# Fitting a minibinder to a Knr4/Smi1-like surface

How can a small protein grip a surface where oily side chains lie among charges and exposed backbone? It has to cover the nonpolar patches while giving partners to the polar groups it takes away from water. This is the problem posed by our target, a Knr4/Smi1-like domain-containing protein from Eubacteriales.

Target sequence: MEDVNAIHRIFKNLKYEMDNNGWVYQWHLGDEPIKVTHKFYPPVSSEEFQLFEKYFPNMKLPASYKAFLSCSNGMELFCGEEGSSLVSCTIYSLKEALNQKEVWNNTPILSDPEFTYHLPVLFLQDIGDITMDLQAVLEGREDYLCYPAPDTDRFNLPFNEWLERYIVCQGHEFWFFLNP

Starting sequence of the 93-residue binder: MEEEFYKKAKERVKEKVEEKGIKNPEKFLIAVGMLLNLSYPYKEILDFLFAFGFTEEEVEELFEILEEIGLDKFFESENGEIYVKKKDKLYLD

All structures here are computed, and every verdict on stronger, weaker or unchanged binding is a prediction rather than a measurement. Each step mutates the incumbent, the best design so far, and is compared with it. Mutations always refer to the binder.

## The target's helices and its W27 loop

Q: Step 1 is E26V+Y40F. The binder's E26, in helix 2, touches target L29. Its loop residue Y40 lies against target R9, N13, E164 and V168, and hydrogen-bonds to E164. Is this variant expected to keep, gain or lose binding?

A: It is likely to lose a great deal. No reliable bound arrangement emerges, so the starting design stays. Phenylalanine lacks tyrosine's hydroxyl, which makes the bond to E164 a plausible casualty, but the two mutations cannot be separated here.

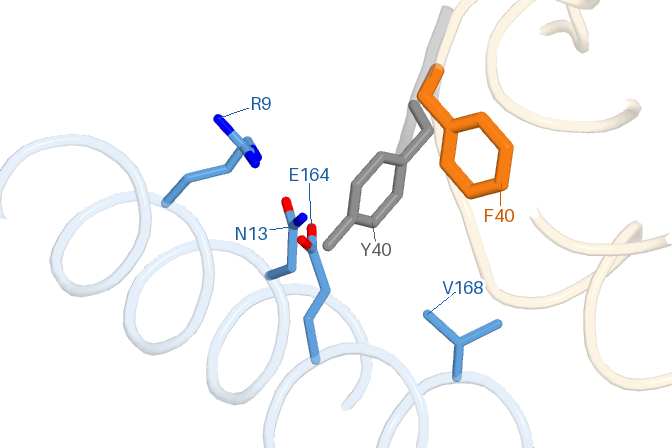
Y40F beside target R9, N13, E164 and V168, with the old side chain in gray, the new one in orange and the target's residues in blue. In every panel, a dashed line is a polar contact in that particular model; the text goes by what most predictions agree on, which may be fewer bonds.

Q: Step 2 is K10W+E26A+L36I. Binder K10, in helix 1, rests on target W27 and P33 and hydrogen-bonds to the backbone of H28. In binder helix 2, E26 touches target L29 and L36 touches W27. Does this make a weaker or stronger partner?

A: Apparently neither, in the model, and the incumbent stays. W10 keeps the lysine's contacts and adds target D31 and E32, A26 touches target L29 and F177, and I36 still meets W27. Binder I30 gains a backbone hydrogen bond to target Q170, while binder E11 comes near the like-charged target E32. Gains and costs may cancel.

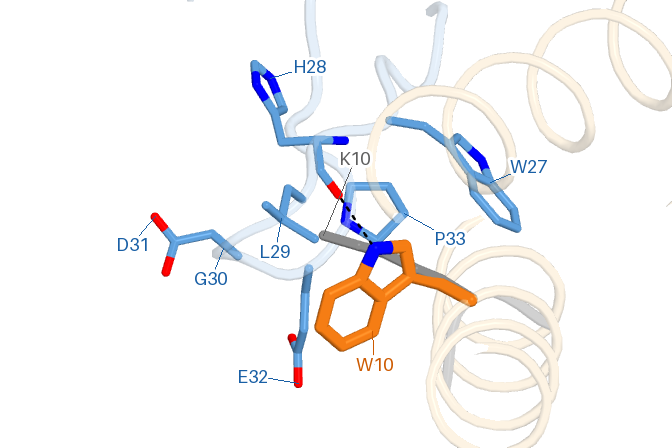
K10W with the target loop from W27 to P33.

Q: Step 3 is L29R. The binder's L29, in helix 2, sits against the target's own L29. Is binding impaired?

A: Yes, it is predicted to be impaired, and the mutation is dropped. R29 only grazes target W27, though binder K10 picks up a contact with target D31. A long, charged side chain probably suits this nonpolar spot poorly.

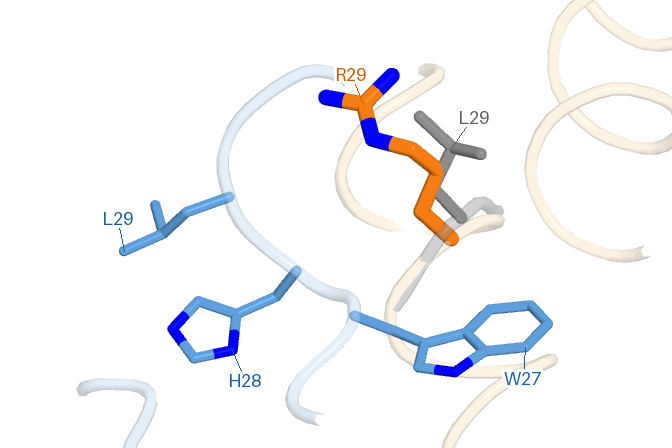
L29R near target W27, H28 and L29.

Q: Step 4 is Y40G, at the binder tyrosine that spans target R9, N13, E164 and V168. Is there any binding benefit?

A: None; it is a large predicted liability and is discarded. G40 makes no lasting contact, and the salt bridge from binder E44 to target R9 disappears too. Since the mutation comes alone, the loss traces to this position. Glycine offers neither ring nor hydroxyl, and it may also loosen the loop.

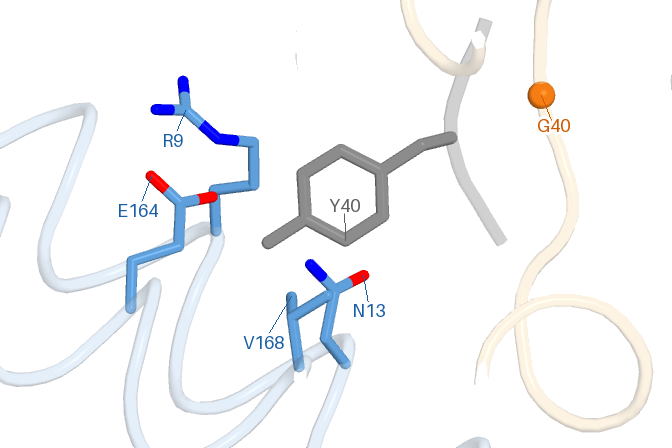
Y40G with target R9, N13, E164 and V168.

Q: Step 5 is L29V, again at the binder leucine that meets target L29. Good idea or bad idea for binding?

A: Good idea: predicted affinity rises, and this becomes the incumbent. V29 settles against target W27, while binder P25 now touches target L29. Compared with both leucine and arginine, a compact hydrophobic side chain seems to let helix 2 fit this loop more snugly.

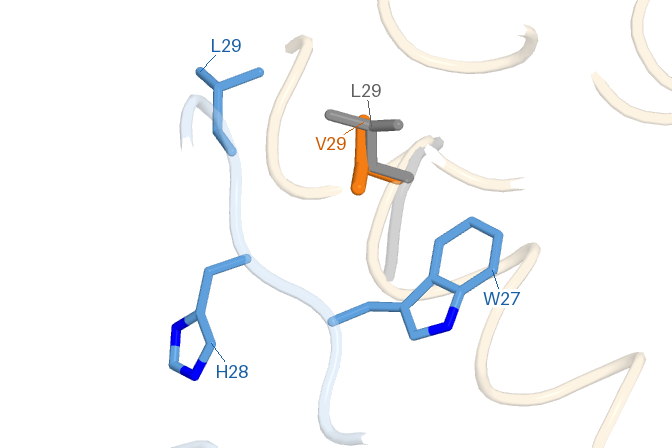
L29V near target W27, H28 and L29.

Q: Step 6 is K14R. Binder K14, in helix 1, lies against target G30. True or false: this would favor binding relative to the incumbent.

A: False; it is predicted to disfavor binding strongly, so the lysine stays. R14 hardly reaches target D31, and binder K7 loses its salt bridge to target E32. The charge is unchanged, which suggests that arginine's broader tip fits this turn badly.

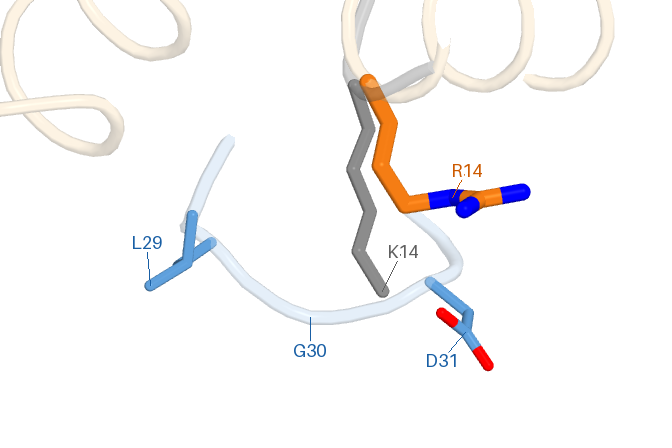
K14R beside target L29, G30 and D31.

## Around the target's V168

Q: Step 7 is F48H+K86I. Binder F48, in helix 3, covers target E164, R165 and V168, while binder loop residue K86 brushes target Y16. Should we expect binding to be kept, gained or lost?

A: Some binding is likely lost, and neither mutation is kept. H48 retains target E164 and V168 but not R165, and I86 has no stable contact. Binder V29 gains target L29, but binder F52 lets go of R165 and V168. The smaller, more polar histidine may cover this patch less well, though K86I could contribute.

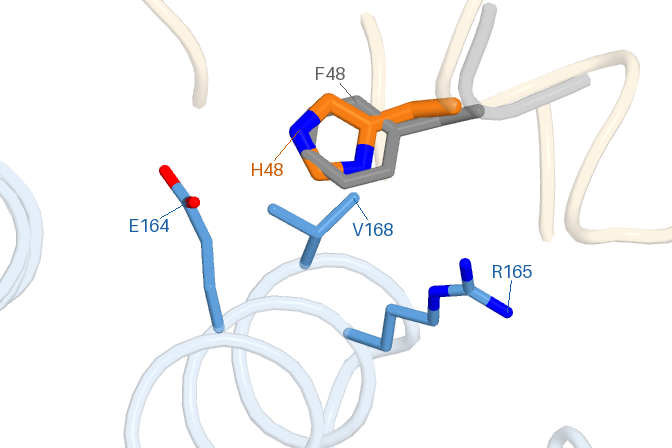
F48H against target E164, R165 and V168.

Q: Step 8 is G33S+L38N+S39G. Binder G33, in helix 2, lightly touches target W27 and Q170. In the following loop, L38 rests on target V168, and S39 touches target Y16 and hydrogen-bonds through its backbone to N13. Is the variant a weaker or stronger partner?

A: Stronger, by the prediction, and all three mutations join the incumbent. S33 contacts target W27. N38 still meets V168 and now hydrogen-bonds to its backbone and to N13, while G39 keeps the backbone bond to N13. Binder M34 and N37 gain target C169 and Q170 respectively, whereas binder F52 loses V168 and binder K87 loses its bond to the Y16 backbone.

Asparagine can satisfy polar groups that leucine only covers. That may explain the gain, but no mutation here is tested alone.

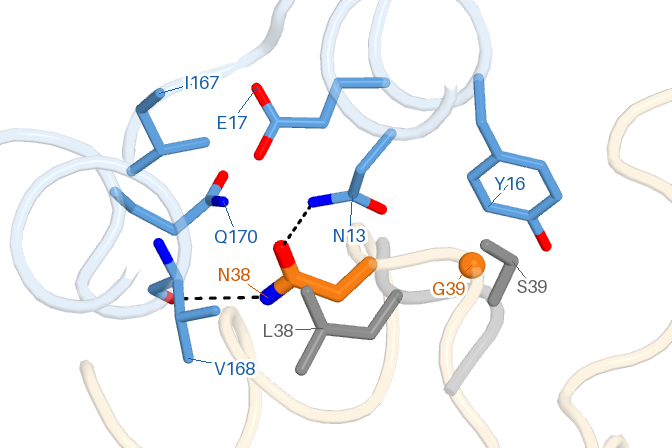
L38N+S39G among target N13, Y16, V168 and Q170.

Q: Step 9 is E26N+Y40V. Binder E26 touches target L29, and binder Y40 still spans target R9, N13, E164 and V168, with its hydrogen bond to E164. Does this impair binding?

A: Yes, severely in the prediction, and the incumbent stands. The model cannot place the binder with confidence. E26N may play a part, but phenylalanine, glycine and valine at position 40 all lack the hydroxyl and all accompany large losses. The complete tyrosine seems to matter.

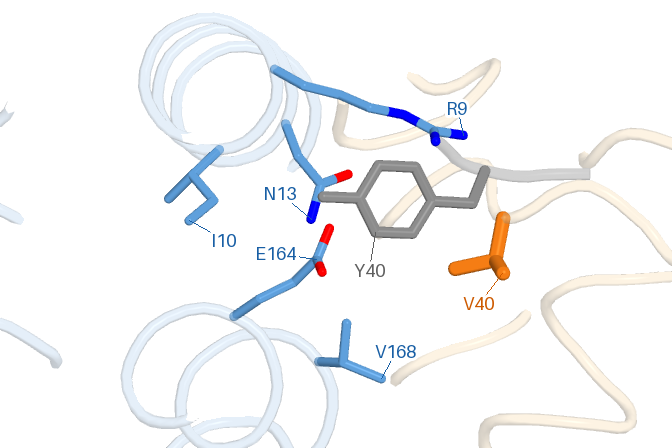
Y40V, laid onto the earlier design's pose, with target R9, N13, E164 and V168.

## Charged patches and the H172–F177 surface

Q: Step 10 is E2Q. Binder E2, at the start of helix 1, touches target D19, placing two negative charges close together. Any benefit to binding?

A: No predicted benefit and no harm, so E2 stays. Q2 keeps the contact with D19 without the repulsion. Perhaps water already screens the charges at this end of the helix.

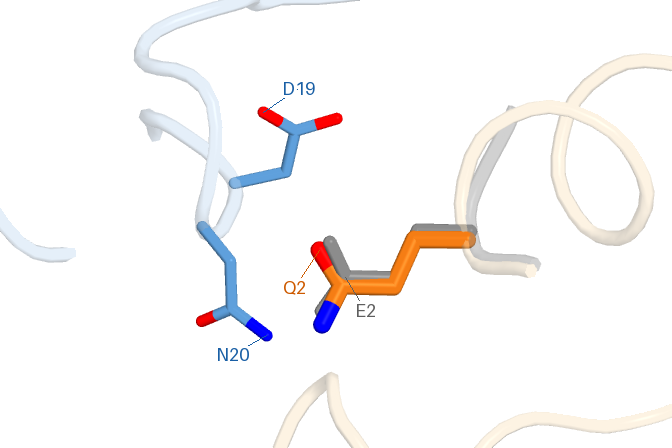
E2Q near target D19 and N20.

Q: Step 11 is I30L+N38F+F48I. Binder I30, in helix 2, lies on target H172 and F177. Binder N38 hydrogen-bonds to target N13 and the V168 backbone, and binder F48 covers target E164, R165 and V168. Is that a good or bad idea?

A: Bad idea; predicted binding drops sharply, with no trustworthy complex, and the set is rejected. Phenylalanine cannot make the side-chain hydrogen bonds of N38, and the other mutations reshape hydrophobic contacts. Any of them could be responsible.

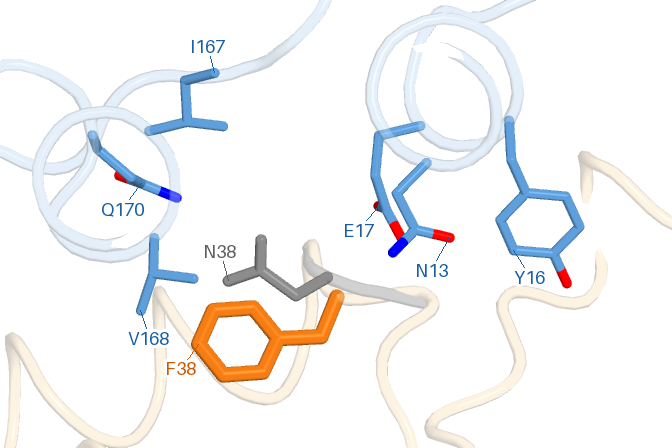
N38F among target N13, Y16, V168 and Q170.

Q: Step 12 is K10E. In the incumbent, binder K10 lies along target W27, H28 and P33 and hydrogen-bonds to the backbone of H28, G30 and D31. True or false: the mutation would favor binding.

A: False; it is expected to disfavor binding heavily, and K10 stays. No convincing bound structure is found. Glutamate cannot donate hydrogen bonds to backbone carbonyls, and it brings negative charge toward target D31 and E32. Tryptophan, tolerated alongside other mutations in step 2, is a donor like lysine, so donation and packing may matter more than positive charge.

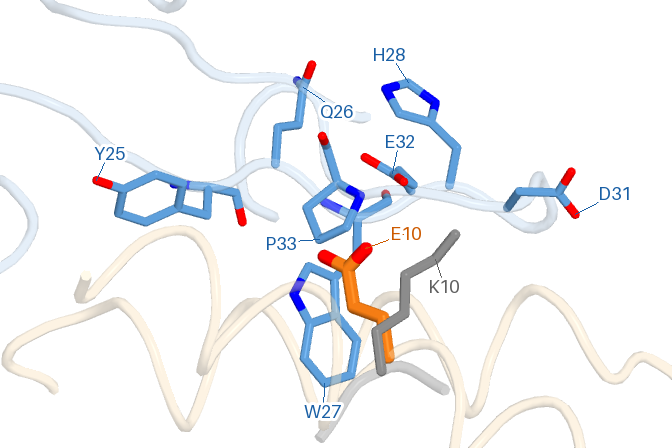
K10E, laid onto the earlier design's pose, with target W27, H28, D31, E32 and P33.

## The binder's helix 3 and its loops

Q: Step 13 is Y42I+D88E. Neither binder Y42, in helix 3, nor binder D88, in a loop, is in regular contact with the target. Will the variant keep, gain or lose binding?

A: It is likely to gain, and it becomes the incumbent. I42 and E88 make no regular contact either, so the interface does not explain the result. An effect on the binder's own fold is possible, but only a guess.

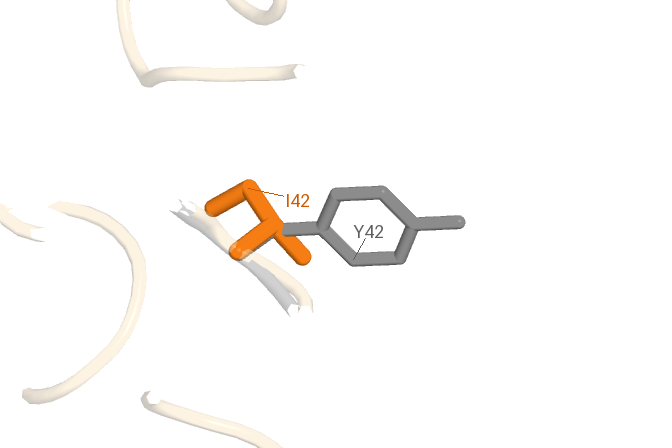
Y42I, with no target residue close enough to be drawn.

Q: Step 14 is I30D+F48Y. Binder I30 sits on target H172 and F177, and binder F48 on target E164, R165 and V168. Do we get a weaker or stronger partner?

A: Much weaker, the model suggests, and the pair is set aside. The binder has no dependable placement. Aspartate would press a charge against aromatic rings, a likely cost, and the added hydroxyl at position 48 may lack room. Their shares are unknown.

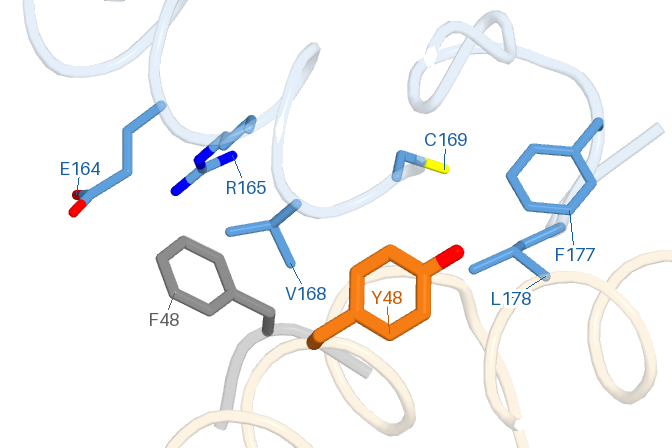
F48Y, laid onto the earlier design's pose, with target E164, R165, V168 and C169.

Q: Step 15 is K14F+F54Y+V84S. Binder K14 now hydrogen-bonds to the backbone of target L29 and forms a salt bridge with D31. Binder loop residue F54 skims target L178, and binder V84, in strand 2, touches target Y16. Is binding impaired?

A: Yes, greatly, as computed, so the incumbent is unchanged. The bound arrangement becomes uncertain. Phenylalanine can make neither of the lysine's polar interactions, and the arginine result also hints that position 14 is selective. The other two mutations remain possible causes.

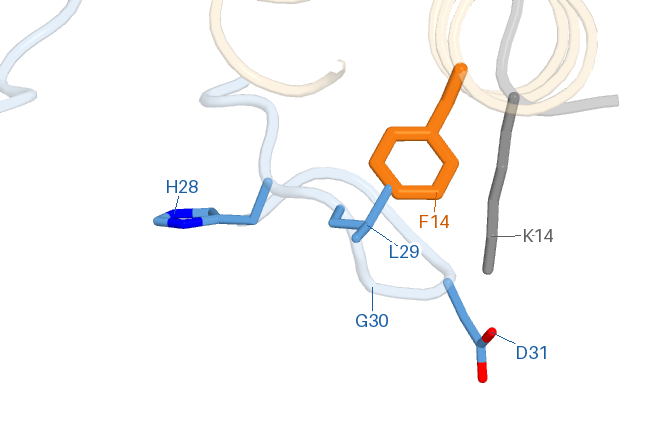
K14F, laid onto the earlier design's pose, with target H28, L29, G30 and D31.

Q: Step 16 is P25I+F52T. Binder P25, in helix 2, touches target L29. Binder F52, in helix 3, nestles among target R165, C169, F174 and L178, and its backbone hydrogen-bonds to N179. Is there a binding benefit?

A: None. The pair is a major predicted liability and is not kept. I25 only brushes target L29, and T52 only brushes C169, F174 and L178. The binder shifts, and its E2, K10 and K27 lose contact with target D19, P33 and L178 respectively. Threonine is probably too small to replace the ring, though losing the proline may also disturb helix 2.

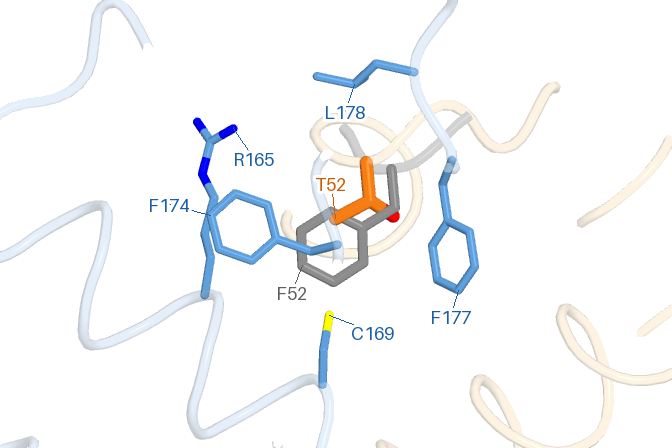
F52T among target R165, C169, F174 and L178.

## What this target wants

The best design is the incumbent from step 13, carrying L29V+G33S+L38N+S39G+Y42I+D88E. It is predicted to bind far better than the start, with a confidently modelled interface.

Its sequence: MEEEFYKKAKERVKEKVEEKGIKNPEKFVIAVSMLLNNGYPIKEILDFLFAFGFTEEEVEELFEILEEIGLDKFFESENGEIYVKKKEKLYLD

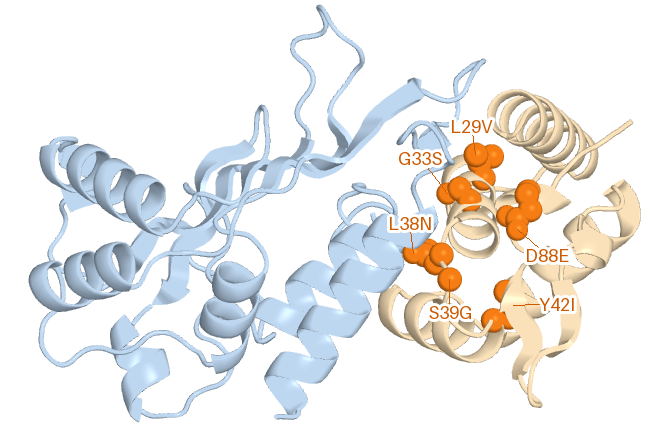
The whole final complex, with the target in pale blue, the binder in pale orange and the side chains that differ from the start as orange spheres.

At the target's W27 loop, the predictions favor a compact hydrophobic residue at binder position 29, with the binder's A9, V13, V32, S33 and L36 also gathered around W27. They favor a hydrogen-bond donor with some bulk at binder position 10, and lysine at 14.

Along the target's helices, they favor tyrosine at binder position 40, reaching target E164. On evidence from combined mutations only, they also favor asparagine and glycine at binder positions 38 and 39 beside target N13, phenylalanines at 48 and 52 over the region from target E164 to L178, and isoleucine at 30 against target H172 and F177.

The clearest things to avoid in the binder, by these predictions, are an acid at position 10, arginine at 14 or 29, and removal of the Y40 side chain. Neutralizing binder E2 brings no expected gain, while positions away from the interface can still change the predicted outcome.